Target, a bacterial SMI1/KNR4 family protein: MIPTYWRNFITVNDIIGCDFEVSEEDDLSQLGADMRIMSIEQCISEATECYPGIVALKEGYVPVAMCLAGSGDYYYIKTTEGENGSLYRVYHDAVDGNHIASSGIEKVLNRYVSLL

Starting binder, a 70-residue minibinder: MRIRRRDDRDRSRAVVAIRDAGGRRRRVRLLREAEIVRTPNAITTVYLLRDVDTGELFLYTVTRYLLRPQ

The site combined a strand edge, several loops and parts of nearby helices. Binder strand 1 paired with the target backbone at D19 and E21, while the binder's I3 lay against target V22, L109, S114 and L115. The middle of the binder covered target L31–D34 and the small residues of the A69–S71 loop, and its C-terminal end ran along target E49–Y51. Binder arginines formed salt bridges with the target's acidic D19, E21, E24, D34, E46 and E49.

All structures and changes in binding described here were computed, and none was checked by experiment.

## Trial 1: I36K

The I36K mutant was predicted to bind better than the starting design. Position 36, on binder strand 3, made no lasting contact with the target as either isoleucine or lysine, so the contacts did not explain the gain. An extra positive charge may have suited the acidic target from a distance. This design became the baseline.

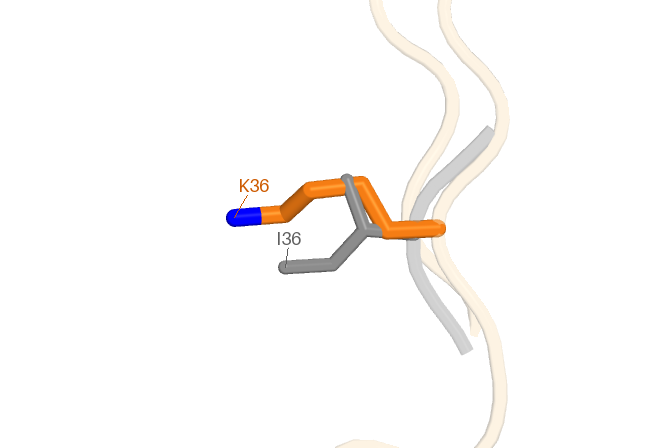
Binder mutation I36K, with the old side chain in gray and the new one in orange; target residues, blue in the close-ups, were too distant to be drawn here. Each close-up shows one of several predicted models, with close polar atoms joined by dashes; the text counts only contacts that most of the models share.

## Trial 2: R27L

With R27L, the binder was predicted to bind far worse than the baseline. R27, on strand 3, had rested against target E24 and formed a salt bridge with it, whereas the shorter, uncharged leucine only grazed that residue. Elsewhere, binder R6 gained a salt bridge with target D34 and binder I3 lost contact with target F20. The likeliest cause of the drop was the loss of a positive partner for E24. The mutation was dropped.

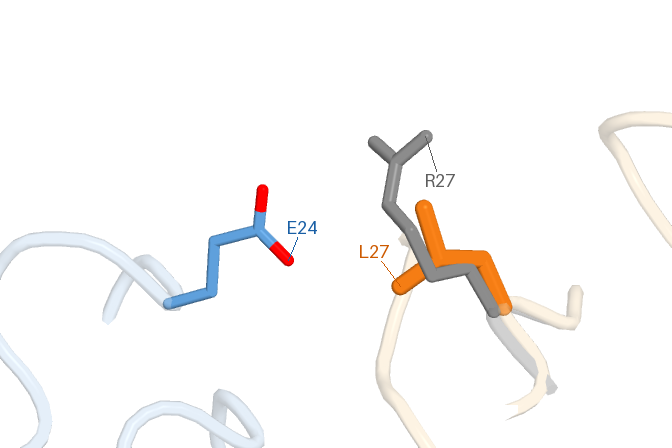
Binder mutation R27L beside target E24.

## Trial 3: A21E and T63I

Together, A21E and T63I left predicted binding about the same. Binder position 21 lay in a loop and had no steady hold on the target before or after. On strand 5, threonine and isoleucine at 63 each just brushed target H92. Both positions were marginal to the interface, which probably explained the tolerance. Neither mutation was kept.

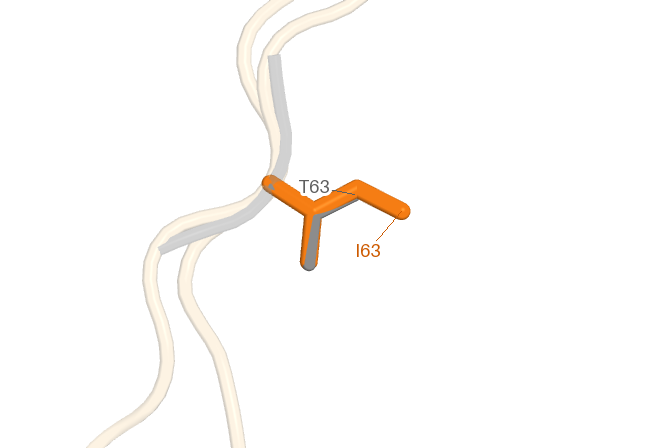
Binder mutation T63I, with no target residue near enough to be drawn.

## Trial 4: Y47E

Y47E was predicted to make binding much worse. The tyrosine, on binder strand 4, had lain against target G70, and with glutamate in its place no reliable bound arrangement was found. Glycine has no side chain, so a residue covering it sits close to the backbone. A carboxylate there would probably have shed water without finding a compensating charge, on an already acidic target. The baseline retained Y47.

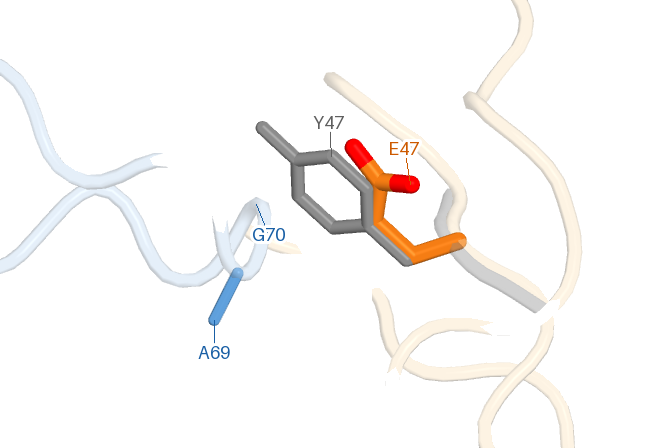
Binder mutation Y47E near target A69 and G70.

## Trial 5: Y60H

Predicted binding hardly moved with Y60H. On binder strand 5, Y60 had made only glancing contact with target G70 and S71, and histidine kept a similarly faint contact with G70. One ring that seemed to contribute little had replaced another, and the mutation was not adopted.

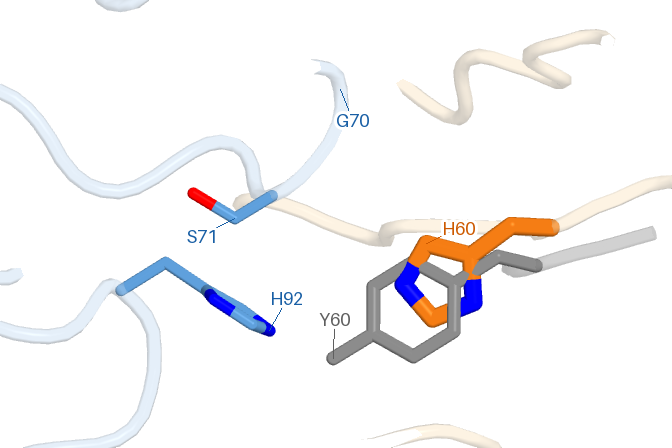
Binder mutation Y60H near target G70, S71 and H92.

## Trial 6: R13G and A14T

The double mutant R13G and A14T was predicted to bind far worse. In this binder loop, R13 had formed salt bridges with target D19 and D34 and touched L68, though it also sat near the like charge of target R36. A14 had nestled against target E21 and D34, with a backbone hydrogen bond to D34.

The mutant could not be placed on the target with confidence. Glycine removed a charge and may have loosened the loop, while the branched threonine may have crowded the space that alanine filled. Either could have been responsible, and both were discarded.

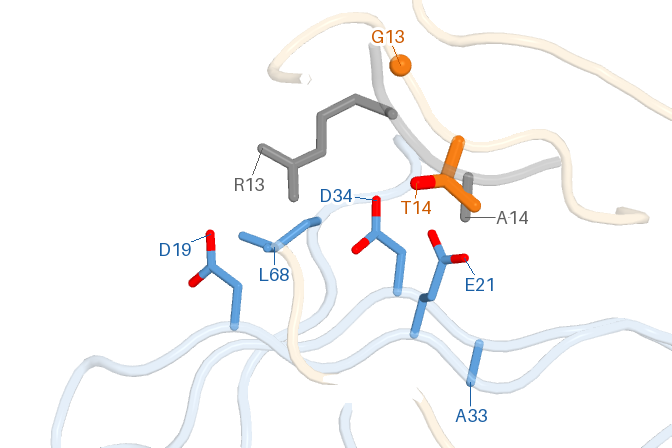
Binder mutations R13G and A14T with target D19, E21, A33, D34 and L68.

## Trial 7: R13F and L30F

Combining R13F with L30F gave a design predicted to bind much worse. Phenylalanine at 13 could not reproduce the arginine's salt bridges with target D19 and D34. On binder strand 3, L30 had fitted against target A69 and G70, where a larger, rigid ring may have lacked room. No dependable complex emerged, so neither explanation could be checked against new contacts or separated from the other. The baseline was unchanged.

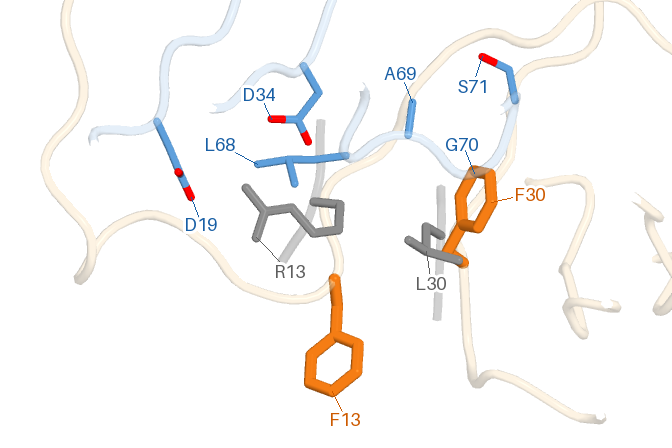
Binder mutations R13F and L30F, overlaid on the baseline pose, with target D19, D34 and L68–S71.

## Trial 8: L30R

L30R alone was also predicted to bind far worse. The leucine had offered a compact nonpolar surface to target A69 and G70, and the arginine mutant had no convincing binding mode. Those target residues had no charge with which to pair an arginine. Along with the previous trial, this suggested that position 30 needed a hydrophobic side chain of moderate size, however acidic the rest of the site was. L30 stayed.

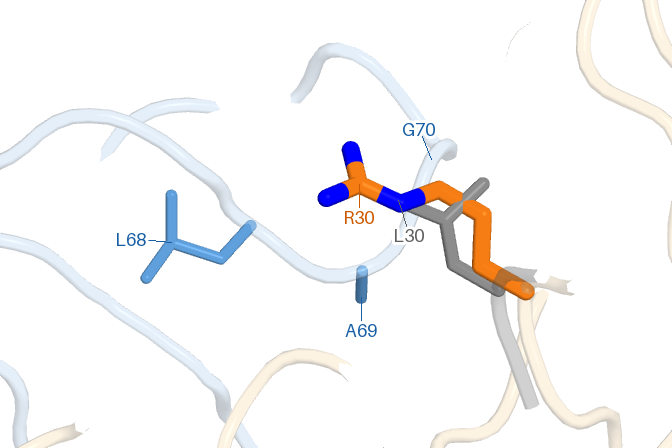
Binder mutation L30R, overlaid on the baseline pose, with target L68, A69 and G70.

## Trial 9: L66I

The L66I mutant was predicted to bind about as well as the baseline. In the binder's C-terminal loop, L66 had leaned on target C50, while isoleucine only skimmed E49, C50 and Y51. The looser contact had no evident cost, suggesting that the exact shape of this side chain mattered little. The mutation was not carried forward.

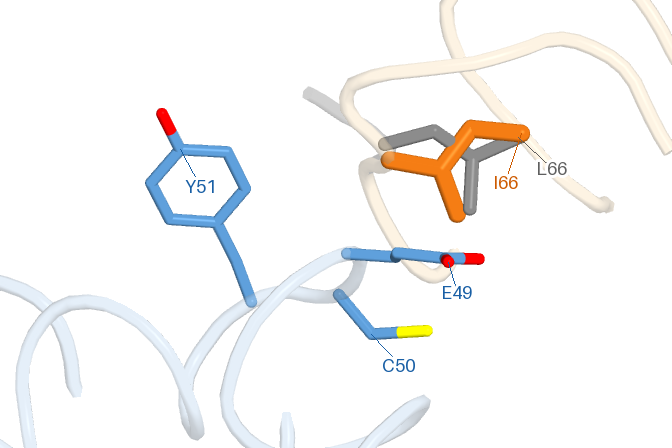
Binder mutation L66I beside target E49, C50 and Y51.

## Trial 10: Y65W

Y65W made no real difference to predicted binding. At the end of binder strand 5, tyrosine and tryptophan both lay against target Y51 and shared a backbone-to-backbone hydrogen bond with it. Such a bond does not directly involve the side chain, and the larger ring found no additional partner. The baseline kept the tyrosine.

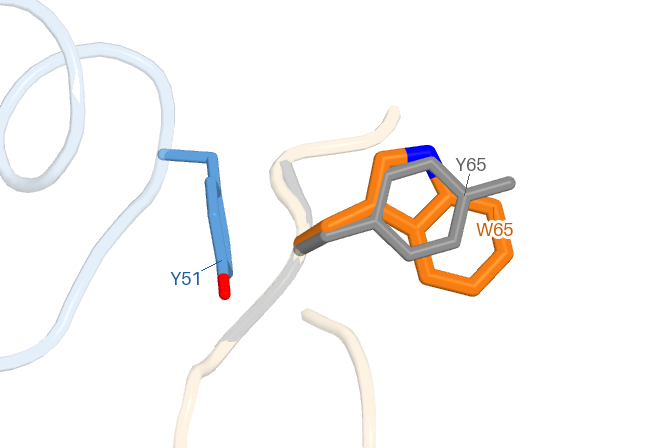
Binder mutation Y65W beside target Y51.

## Trial 11: D10N

With D10N, predicted binding was essentially unchanged. D10, in a binder loop, had been close to the like-charged target E21, and the neutral asparagine had no persistent target contact. Removing a repulsion can help, but this one was probably weak, perhaps screened by water or offset by nearby binder arginines. The mutation was set aside.

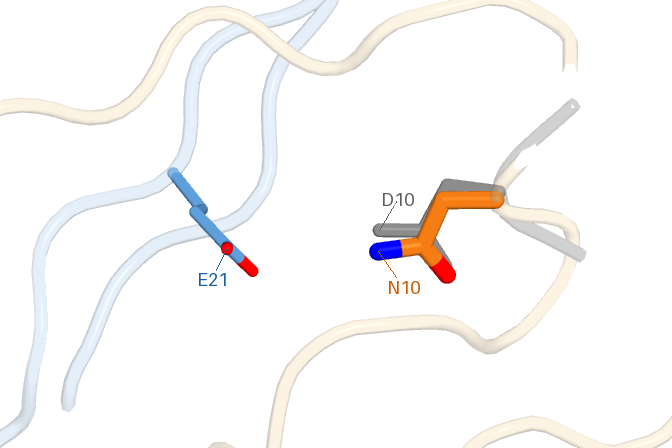
Binder mutation D10N near target E21.

## Trial 12: I3L and R64Y

The pair I3L and R64Y was predicted to bind far worse. On binder strand 1, I3 had occupied a largely hydrophobic patch made of target F20, V22, L109, S114 and L115. On strand 5, R64 had formed a salt bridge with target E46 and lain against Y74.

The mutant's position on the target was uncertain. Leucine branches differently from isoleucine and may have fitted the patch poorly, and tyrosine could not supply a positive charge to E46. The trial did not show which mattered more, and neither mutation was kept.

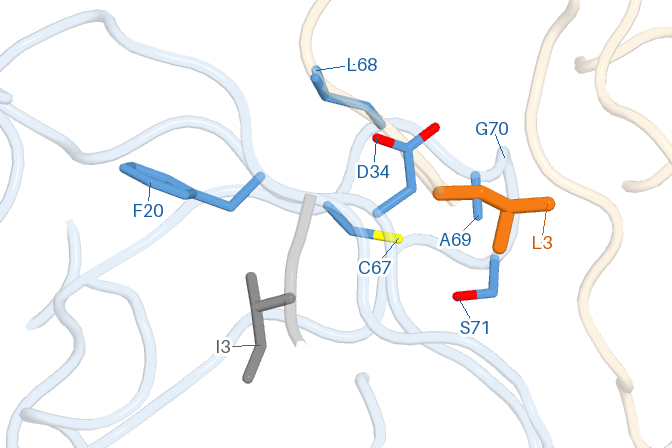
Binder mutation I3L, overlaid on the baseline pose, with target residues including F20, D34 and C67–S71.

## Trial 13: Y47T and V62L

Y47T with V62L was predicted to bind much like the baseline. T47 traded the tyrosine's contact with target G70 for a hydrogen bond to the backbone of A69. On binder strand 5, L62 kept the valine's contact with target S71 but not with H92.

Other contacts shifted too. Binder R13 lost its salt bridges with target D19 and D34, along with its unfavorable closeness to R36. Binder R6 picked up D34, and binder V15 gained contact with target E24 and a backbone hydrogen bond with A33. These gains and losses apparently balanced. In this pairing, position 47 did not need a ring, which pointed to charge as the likely problem with Y47E. The baseline stayed as it was.

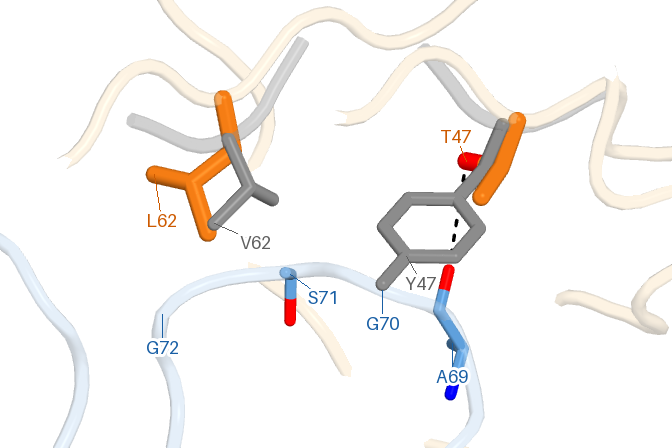
Binder mutations Y47T and V62L, with the baseline binder overlaid on the new pose, beside target A69–G72.

## Trial 14: R68A

R68A had little effect on predicted binding. Alanine in the binder's C-terminal loop gave up the arginine's salt bridge with target E49 and made no stable contact of its own. The salt bridge between binder R4 and target E21 also disappeared. Salt bridges evidently differed in value, and the one near the chain end may have been too mobile and exposed to add much. R68 was retained.

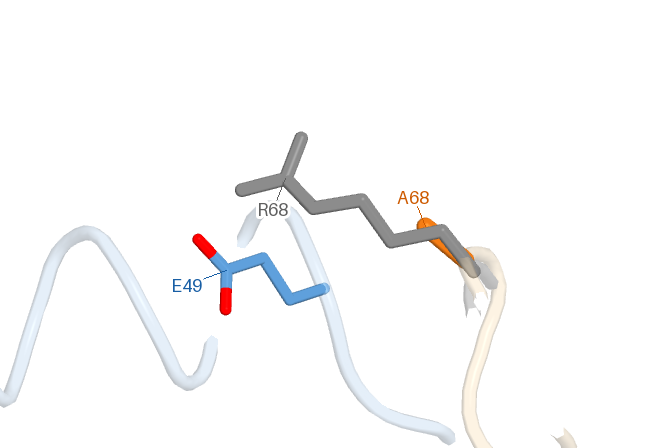
Binder mutation R68A near target E49.

## Trial 15: R64E

Predicted binding became far worse with R64E. The arginine had paired with target E46 and rested on Y74, and the glutamate mutant yielded no trustworthy bound structure. Reversing the charge would have turned attraction to E46 into repulsion. Both designs that replaced R64 fared badly, consistent with a need for positive charge here, although only this trial isolated the position. The mutation was rejected.

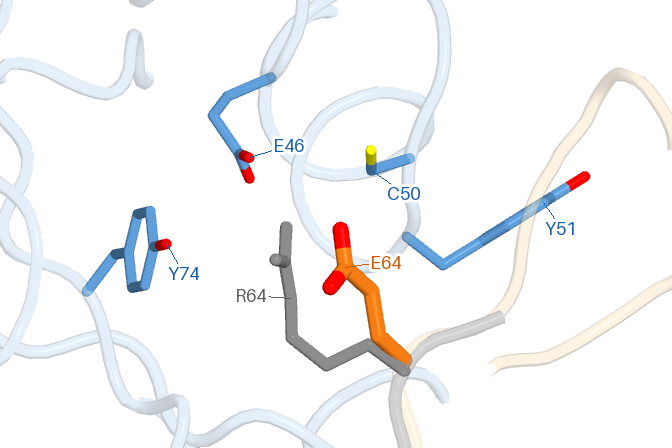
Binder mutation R64E with target E46, C50, Y51 and Y74.

## Trial 16: A34V and Y60N

The design carrying A34V and Y60N was predicted to bind better. Binder position 34, on strand 3, had no regular contact with the target as alanine or valine. Where Y60 had only grazed target G70 and S71, N60 formed a hydrogen bond to the G70 backbone. Binder I3 meanwhile lost its contact with target F20.

A short amide suits an exposed backbone, and the new bond, which histidine had not made, was a plausible source of the gain. Valine favors strands and could also have steadied the binder, so neither mutation could take sole credit. Both entered the baseline.

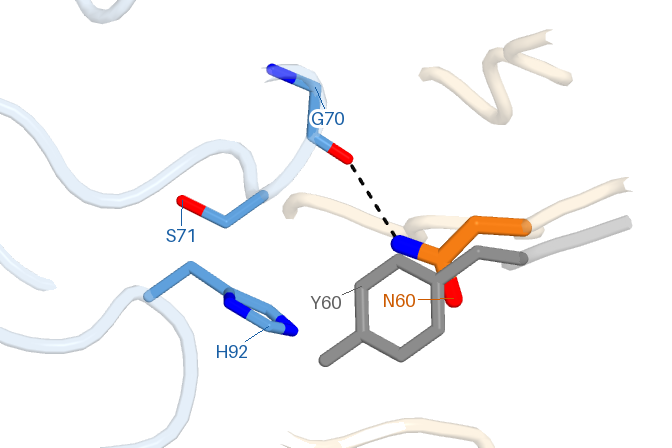
Binder mutation Y60N with target G70, S71 and H92.

## Trial 17: Y47F

The Y47F mutant was predicted to bind about the same as the new baseline. Phenylalanine covered target G70 as tyrosine had, suggesting that the hydroxyl was dispensable. Elsewhere, binder R19 came into contact with target Y91, and binder R4 no longer lay against target E21. The mutation was not taken up.

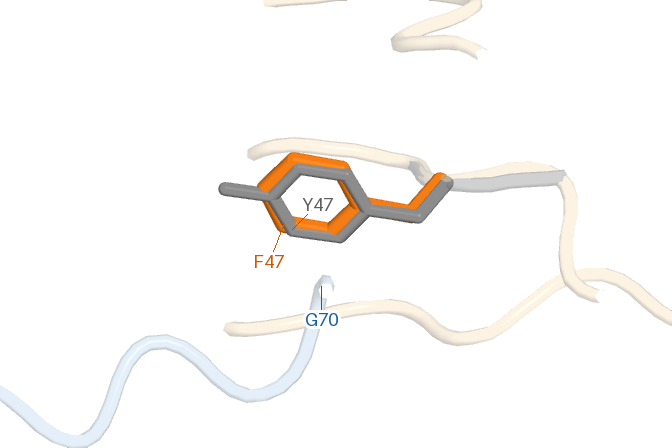
Binder mutation Y47F beside target G70.

## The final design and the target's preferences

The best design came from trial 16. It carried A34V, I36K and Y60N, and was predicted to bind far better than the start, with a confidently modelled interface.

Final binder: MRIRRRDDRDRSRAVVAIRDAGGRRRRVRLLREVEKVRTPNAITTVYLLRDVDTGELFLNTVTRYLLRPQ

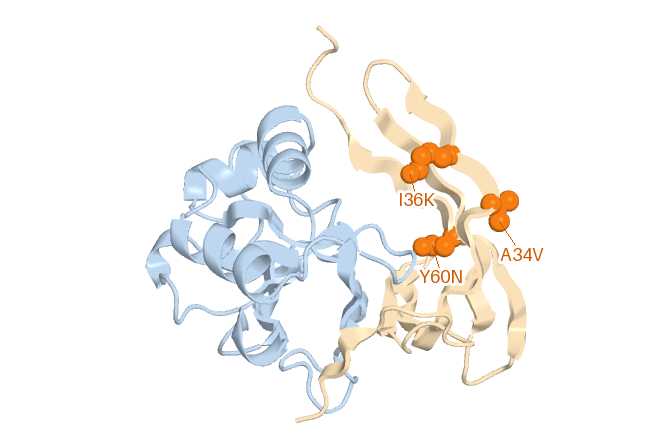
The final complex, with the target in pale blue, the binder in pale orange and the side chains that differ from the start as orange spheres.

The predictions favored arginine at binder positions 27 and 64, facing target E24 and E46. Against the target's A69–G70 loop, they favored leucine at 30 and an uncharged residue at 47, where tyrosine, phenylalanine and, alongside V62L, threonine all served. Asparagine at 60 offered a hydrogen bond to the same loop, though its predicted benefit was seen only together with V34. Lysine at 36 was favored without any steady target contact.

The modelled interface also rested on backbone hydrogen bonds from binder R4, R6, A17, Y65 and L67, and on I3 in the target's hydrophobic patch. The evidence for keeping binder I3, R13 and A14 was less direct, since each was changed only in a pair. The mutations tried at binder positions 10, 21, 62, 63, 65, 66 and 68 made little predicted difference. The predictions argued most clearly against removing the charge at 27, reversing it at 64, or pressing a charged side chain onto the target's A69–G70 loop from position 30 or 47.